User: Which surface of the target does this nanobody cover? The target is a thioredoxin-like fold domain-containing protein from a Gammaproteobacteria bacterium.

Target: MRIKVEIFSAPNCNICGKAVDVLKKLCNEIGDEAGDQKITWRRVNVVEEIDLAVSLGIISTPSIVIDNKLVFSGLPSTSKLREVLLERLDNN

Starting nanobody: QVQLVETGGGLVQPGGSLRLSCTASGFTFTIALMTWYRQAPGKQRELVAVILSSTGRTNYTDSVRGRFTISRDNTKNMVYLQMNSLKPEDTAVYYCNVNFQNSWGQGTQVTVSS

In silico complex, binder last:
């Protein structure tokens, strides 16, 4: 069972790069502990995926979508994001 | 510095129409993603419509689809929101935004009441 994480970004989004770095680091750390294929992630360019972004209720960038549901608008703390990811893995 | 000025709000009866305008500066308009949001009293700001200035591609939230039309004029750096068949539920302060940035104008009040 894999968790799919998508981070939505836009051009000229100053903090979107930081948000991607945080997510990448967390996915690597959790993969080392839980198995490499338990979490997949990708960066989504909102400009190229306008219809997807609207359908998911994206109102700002960065936004973090987990298993096709919007979970965070903005960049959460690293500890909060870790907590949510681990909770999702425990429920599988 | 990004500057956003919304105009065109007002008081209108249900079933009426209004056209909102957004003048935006401090960025390259022709490649921008322009959005309209609204915020009703006591509620969170919500997305209404989006337009990609380069192609004119648009999308809308379900609650306004078929009633609202977003458009732009690249020569004037303007974005518009044509609002038809207005309902009391559309009452809110309307804001435009660029590239989902956390930089907001004052907004323009739309009030739909009998």
């Amino acid at each position: 069972m894999r968790i799919k994480v998508e981070i939505f970004s836009a051009p000229n989004c100053n903090i979107c790069g930081k948000a991607v770095d945080v997510l990448k680091k967390l996915c690597n750390e959790i993969g080392d502990e839980a198995g490499d294929q338990k979490i997949t992630w990708r960066r989504v360019n909102v400009v190229e995926e306008i219809d997807l972004a609207v359908s998911l209720g994206i109102i700002s960038t960065p936004s973090i979508v987990i298993d096709n549901k919007l979970v965070f608008s903005g960049l959460p703390s690293t500890s909060k994001l870790r907590e949510v990811l681990l909770e999702r893995l425990d429920n599988n | 510095q990004v500057q956003l000025v919304e105009t065109g709000g007002g008081l209108v009866q249900p079933g009426g129409s209004l056209r909102l305008s957004c003048t935006a500066s401090g960025f390259t308009f022709t490649i921008a993603l322009m959005t309209w949001y609204r915020q009703a009293p006591g509620k969170q700001r919500e997305l209404v419509a989006v337009i990609l200035s380069s192609t004119g591609r648009t999308n809308y939230t379900d609650s306004v689809r078929g009633r609202f039309t977003i458009s732009r004029d690249n020569t004037k750096n303007m974005v518009y929101l044509q609002m038809n068949s207005l309902k009391p539920e559309d009452t809110a302060v309307y804001y435009c935004n660029v590239n989902f940035q956390n930089s907001w104008g004052q907004g323009t009040q739309v009030t739909v009441s009998s």

Expert: It covers a largely nonpolar patch: the target's loop residues V46, V47 and I59 to T61, and helix residues I50, D51 and V54. The binder's Y37 hydrogen-bonds to the target's I59 backbone, and its R57 forms a salt bridge with target D51. Numbering is sequential along each chain and follows no antibody scheme. Every structure and outcome here is computed, and none is measured.

User: Predict how N99L, in the binder's CDR3, affects complex formation.

Expert: Complex formation is predicted to be disfavoured. N99 only grazes the target's A10 and T61, yet with leucine the binder cannot be placed reliably. The polar amide may matter more than those light contacts suggest.

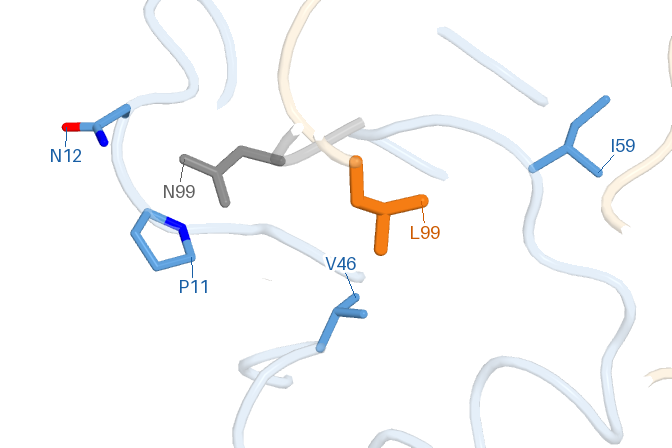
N99L laid onto the earlier pose near target P11, N12, V46 and I59, with the old side chain gray, the new one orange and target residues blue. Each close-up shows one of several predicted models, with close polar atoms joined by dashes; only those that persist from model to model count as bonds in the text.

User: What does L52E+F100L, in CDR2 and CDR3, do to the strength of the complex?

Expert: Nothing notable is predicted. E52 keeps the contact with target V47 and adds I50. L100 gives up target I59, retains V46, S60 and T61, and gains a backbone-to-backbone hydrogen bond with T61. The binder's F29 also meets target N12. This mutant alone cannot separate the two edits.

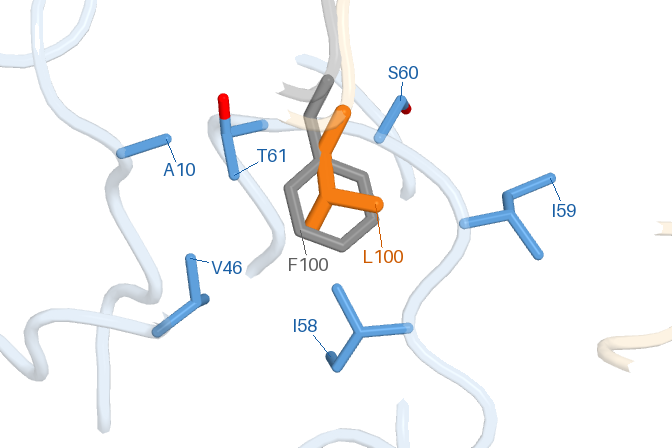
The F100L edit, with target A10, V46 and I58 to T61.

User: Does F100N improve recognition of the target?

Expert: No, predicted recognition worsens. The phenyl ring lies against target V46, I59, S60 and T61, whereas asparagine yields no dependable pose. A small polar group probably covers this patch poorly.

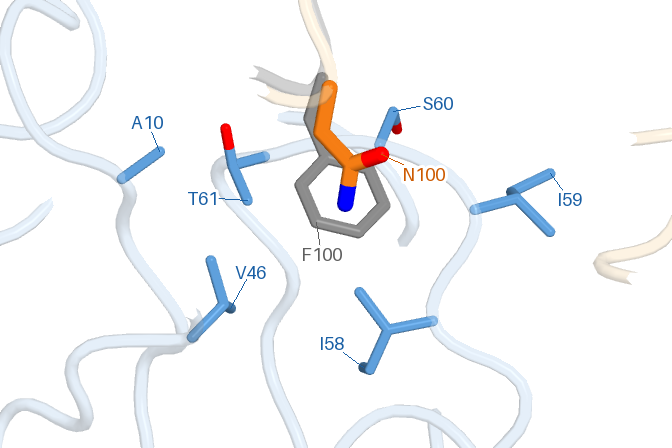
F100N beside target A10, V46 and I58 to T61.

User: Describe the predicted binding consequence of N99S.

Expert: Decline. Asparagine's light touch on target A10 and T61 gives way to an uncertain placement of the binder. Serine is polar too, so polarity alone seems insufficient.

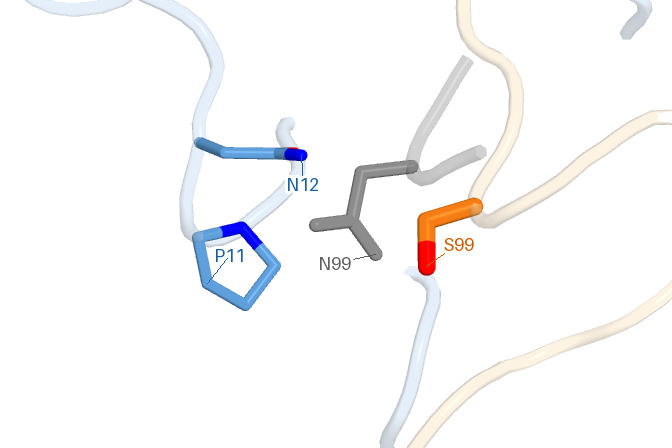
N99S near target P11 and N12.

User: What is the outlook for complex formation with N99Q?

Expert: It is predicted to be essentially unaffected. Glutamine brushes target A10 and N12 instead of A10 and T61. It keeps the amide that leucine and serine lack, which may explain the tolerance. The starting nanobody remains the working design.

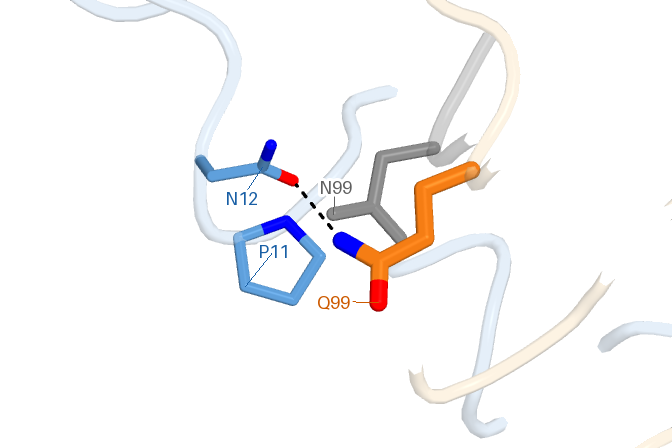
N99Q near target P11 and N12.

User: What does F100L alone do to the strength of the complex?

Expert: It strengthens the modelled complex and becomes the working design. Leucine loses target I59 but holds V46, S60 and T61, again with the backbone hydrogen bond to T61. The binder's F29, A32 and L52 gain contacts with target N12, P11 and I50, respectively. A smaller hydrophobic group may let the loop settle closer. By comparison, L52E appears to cancel this benefit in the double mutant.

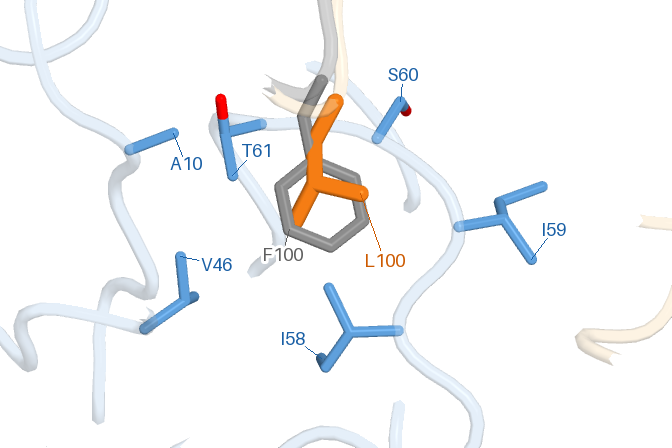
F100L with target A10, V46 and I58 to T61.

User: Does Q101M, in CDR3, confer better recognition?

Expert: No, recognition is predicted to worsen sharply. Q101 merely skims target N12 and S60, and the methionine mutant has no trustworthy pose. Such faint contacts do not explain so large a loss.

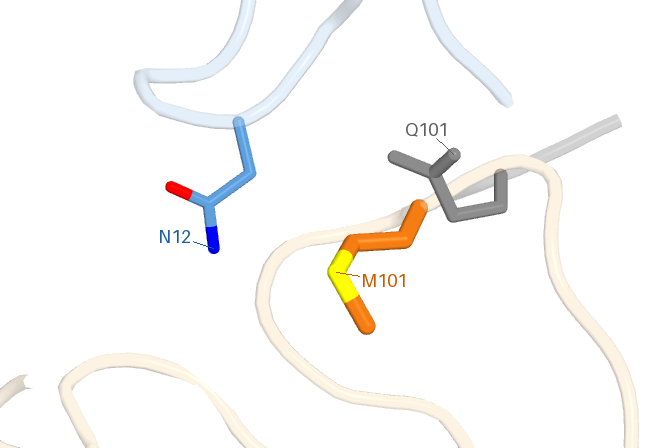
Q101M beside target N12.

User: What is the expected binding consequence of L52G?

Expert: Decline. Leucine rests against target I50, while glycine, lacking a side chain, makes no lasting contact. The binder shifts: its L33 meets target V47, but its F29 and A32 leave target N12 and P11. L52 probably serves as a hydrophobic support.

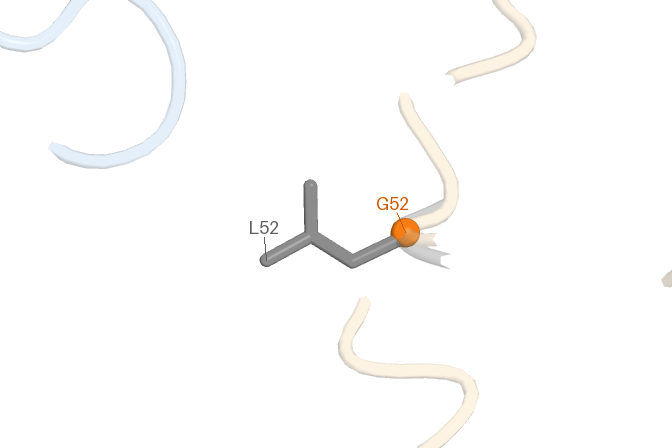
L52G with the old binder laid onto the new pose and no target residue close enough to draw.

User: Predict the effect of F29P, in CDR1, on complex formation.

Expert: It should be about the same. Proline sits against target N12 as phenylalanine does, so this contact seems not to need an aromatic ring. The working design keeps F29.

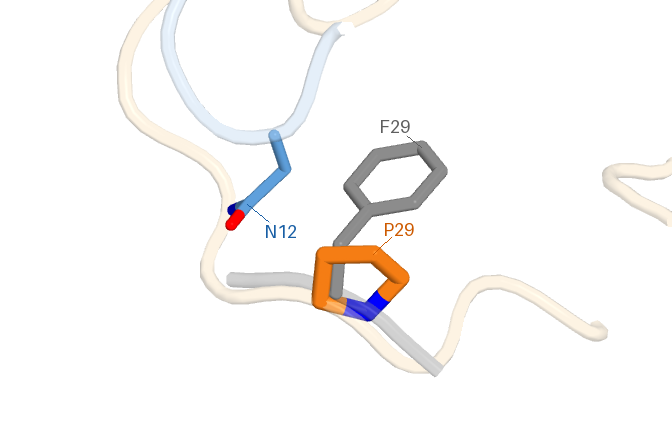
F29P beside target N12.

User: What does L33E, also in CDR1, do to the strength of the complex?

Expert: It is predicted to strengthen it, and the edit is kept. Leucine hardly reaches target V47 and I50. Glutamate instead lies against target P11 and N12 and hydrogen-bonds to N12, whose amide is a natural partner for a carboxylate.

The pose moves too. The binder's I31 backbone hydrogen-bonds to target N12, its Q44 bonds to the target's G57 backbone, and its E46 replaces its L47 against target V54. Binder F29 and A32 lose their contacts with target N12 and P11. The gain may reflect this whole rearrangement.

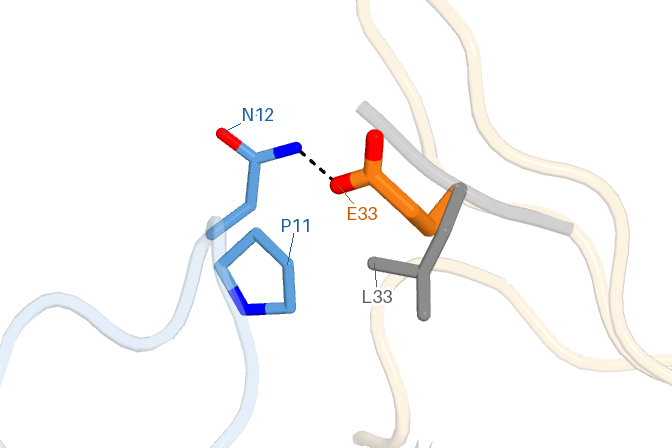
L33E near target P11 and N12, with the old binder laid onto the new pose.

User: Does the neighbouring edit A32E improve recognition?

Expert: Yes, predicted recognition improves, and A32E joins the working design. Alanine scarcely meets target N12, whereas the longer glutamate presses against it and forms a hydrogen bond. The binder's I31 and E33 lose their bonds to N12 and its N99 loses contact there, while its L100 gains target A10. E32 seems to take over as the main partner of N12.

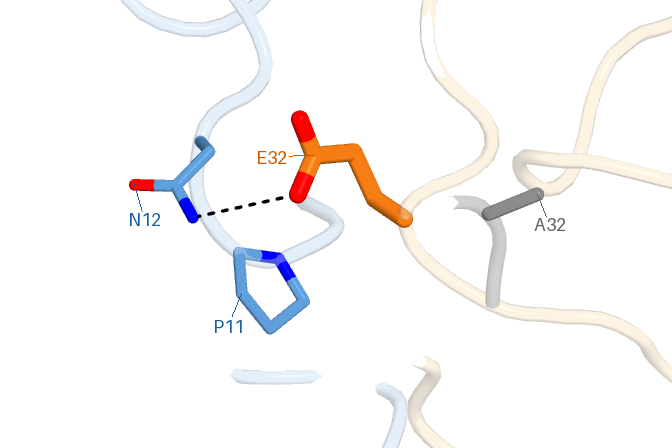
A32E near target P11 and N12.

User: Give a verdict on the predicted binding consequence of L100F+Q101M.

Expert: Improvement. Both edits are carried forward. The restored phenylalanine keeps leucine's contacts with target A10, V46 and T61, including the backbone hydrogen bond, and adds V47 and S60. M101, like glutamine, only skims target S60. The ring may suit the shifted pose, but neither edit is tested alone in this background, so neither can take the credit. Each reverses an earlier lesson, which suggests that context matters.

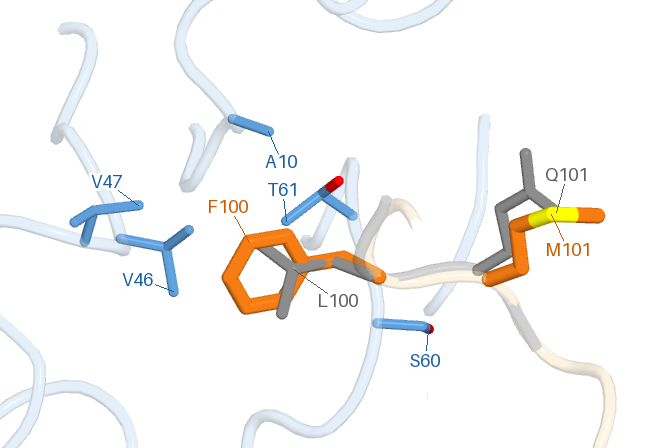
L100F+Q101M with target A10, V46, V47, S60 and T61.

User: How should E33R affect complex formation?

Expert: It is predicted to be disfavoured. By now E33 lies only loosely against target A10, P11 and N12. Arginine contacts A10 and hydrogen-bonds to the P11 backbone, so the contacts alone do not explain the loss. Its length or reversed charge may fit poorly.

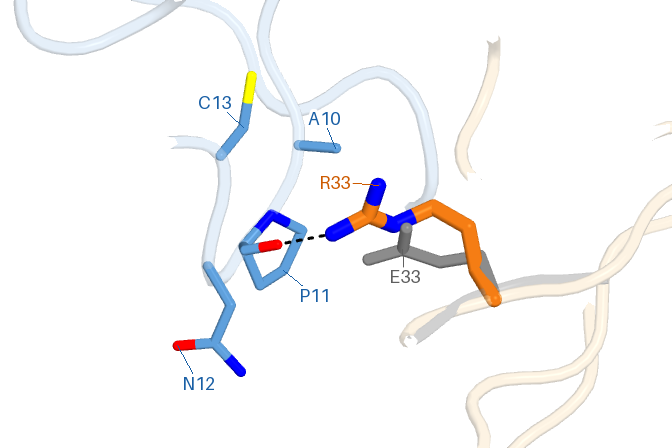
E33R beside target A10, P11, N12 and C13.

User: What does F100V do to the strength of the complex?

Expert: It greatly weakens the modelled complex. Phenylalanine spans target A10, V46, V47, S60 and T61, but valine leaves the binder without a reliable placement. Though hydrophobic, it is shorter than leucine or phenylalanine and branches next to the backbone, so it probably cannot fill the site.

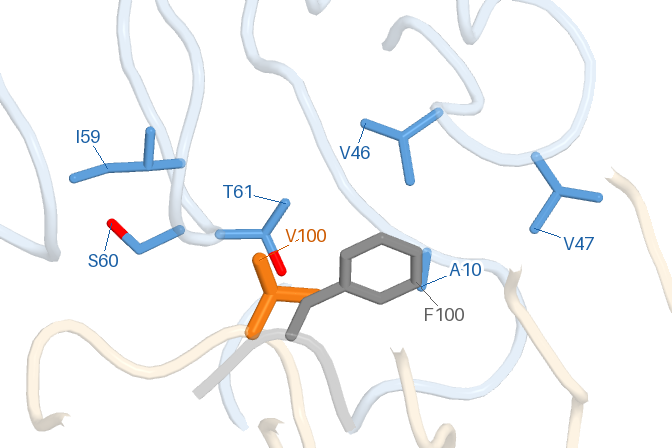
F100V with target A10, V46, V47 and I59 to T61.

User: Does F100Y give better recognition?

Expert: No, predicted recognition is far worse. Tyrosine still meets target A10, V46, S60 and T61, but loses V47 and the backbone hydrogen bond to T61. The binder's L52 also leaves target V47. The added hydroxyl may be hard to accommodate, displacing the ring.

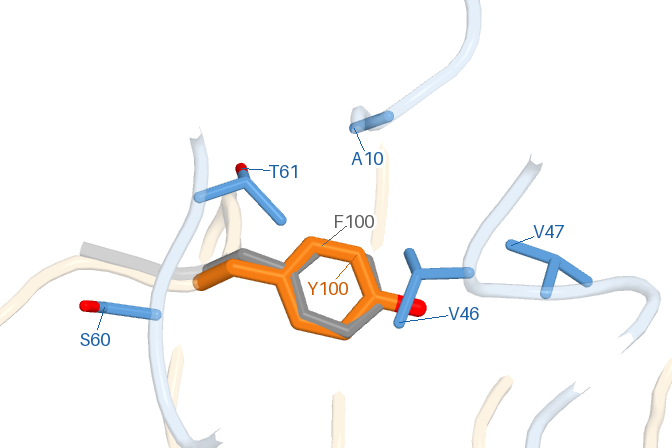
F100Y with target A10, V46, V47, S60 and T61.

User: Sum up the expected binding consequence of N59F, in CDR2.

Expert: Decline, and a steep one. In the working design, the binder's N59 hydrogen-bonds to the target's V47 backbone. Phenylalanine touches V47 but cannot make that bond, and binder L52 loses its V47 contact. The site seems to need a compact polar partner.

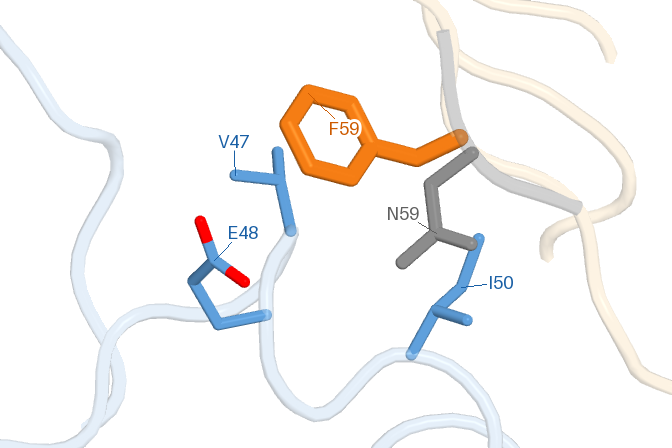
N59F near target V47, E48 and I50.

User: Predict how F100T affects complex formation.

Expert: It is predicted to be strongly disfavoured. The ring's broad contact around target V46 and T61 gives way to no credible pose. Threonine combines valine's short, branched shape with a hydroxyl, and both features appear unwelcome here.

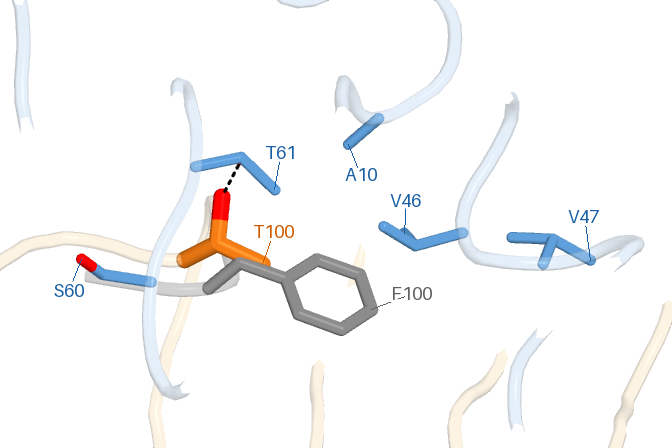
F100T with target A10, V46, V47, S60 and T61.

User: What does V50W, in CDR2, do to the strength of the complex?

Expert: It is predicted to weaken it substantially. Tryptophan contacts target V47 as valine does, and binder N59 gains target I50, but binder L52 loses V47. The bulky ring probably crowds a site that valine already fills.

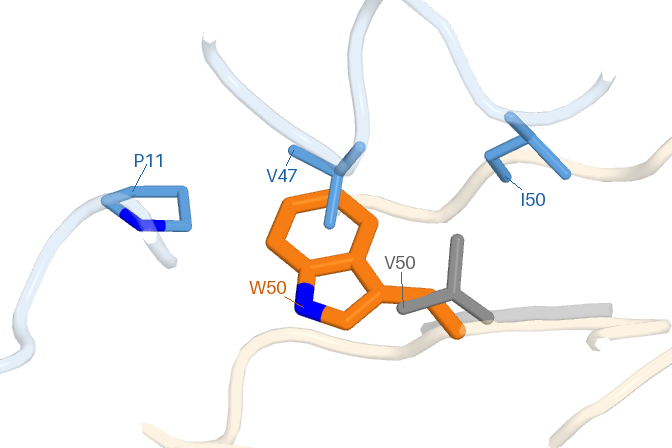
V50W near target P11, V47 and I50.

User: Which design is best overall?

Expert: The one carrying A32E+L33E+Q101M, with position 100 back at its original phenylalanine. It is predicted to bind far better than the start, with a confidently modelled interface.

Final nanobody: QVQLVETGGGLVQPGGSLRLSCTASGFTFTIEEMTWYRQAPGKQRELVAVILSSTGRTNYTDSVRGRFTISRDNTKNMVYLQMNSLKPEDTAVYYCNVNFMNSWGQGTQVTVSS

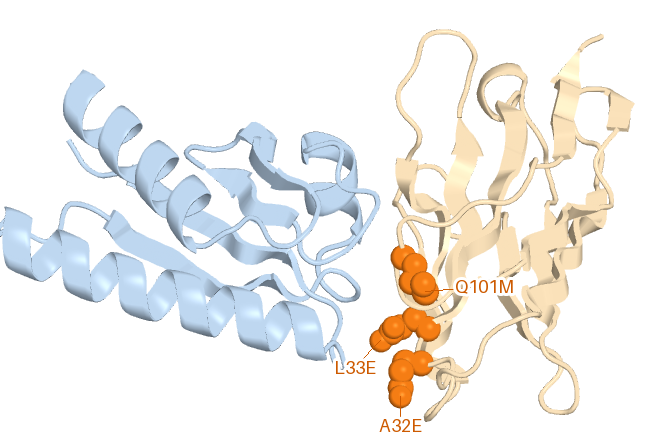
The whole final complex, target pale blue and binder pale orange, with side chains that differ from the start as orange spheres.

User: What does this target want from a binder?

Expert: The predictions favour hydrophobic cover around target V46 and V47, bordered by hydrogen bonds. In the final pose, binder F100 spans target A10, V46, V47, S60 and T61 and bonds to the T61 backbone. Leucine also serves there, with the preference apparently depending on context. Binder V50 and L52 supply modest aliphatic side chains against target V47, while binder N59 bonds to its backbone. Glutamates are favoured at binder 32 and 33, with E32 bonding to target N12, and an amide is favoured at binder 99.

Other modelled contacts go untested by edits. Binder Y37 bonds to the target's I59 backbone, binder L47 and T61 meet target I50, and binder E46 meets target V54. Binder R57 and R65 form salt bridges with target E48 and D51, respectively. Binder D62 makes a backbone hydrogen bond with D51, though their like charges sit close.

On the binder, the predictions argue against short or polar side chains at 100, tyrosine included, as well as bulky aromatics at 50 and 59, glycine and probably glutamate at 52, arginine at 33, and leucine or serine at 99. They support M101 only alongside F100 and the CDR1 glutamates.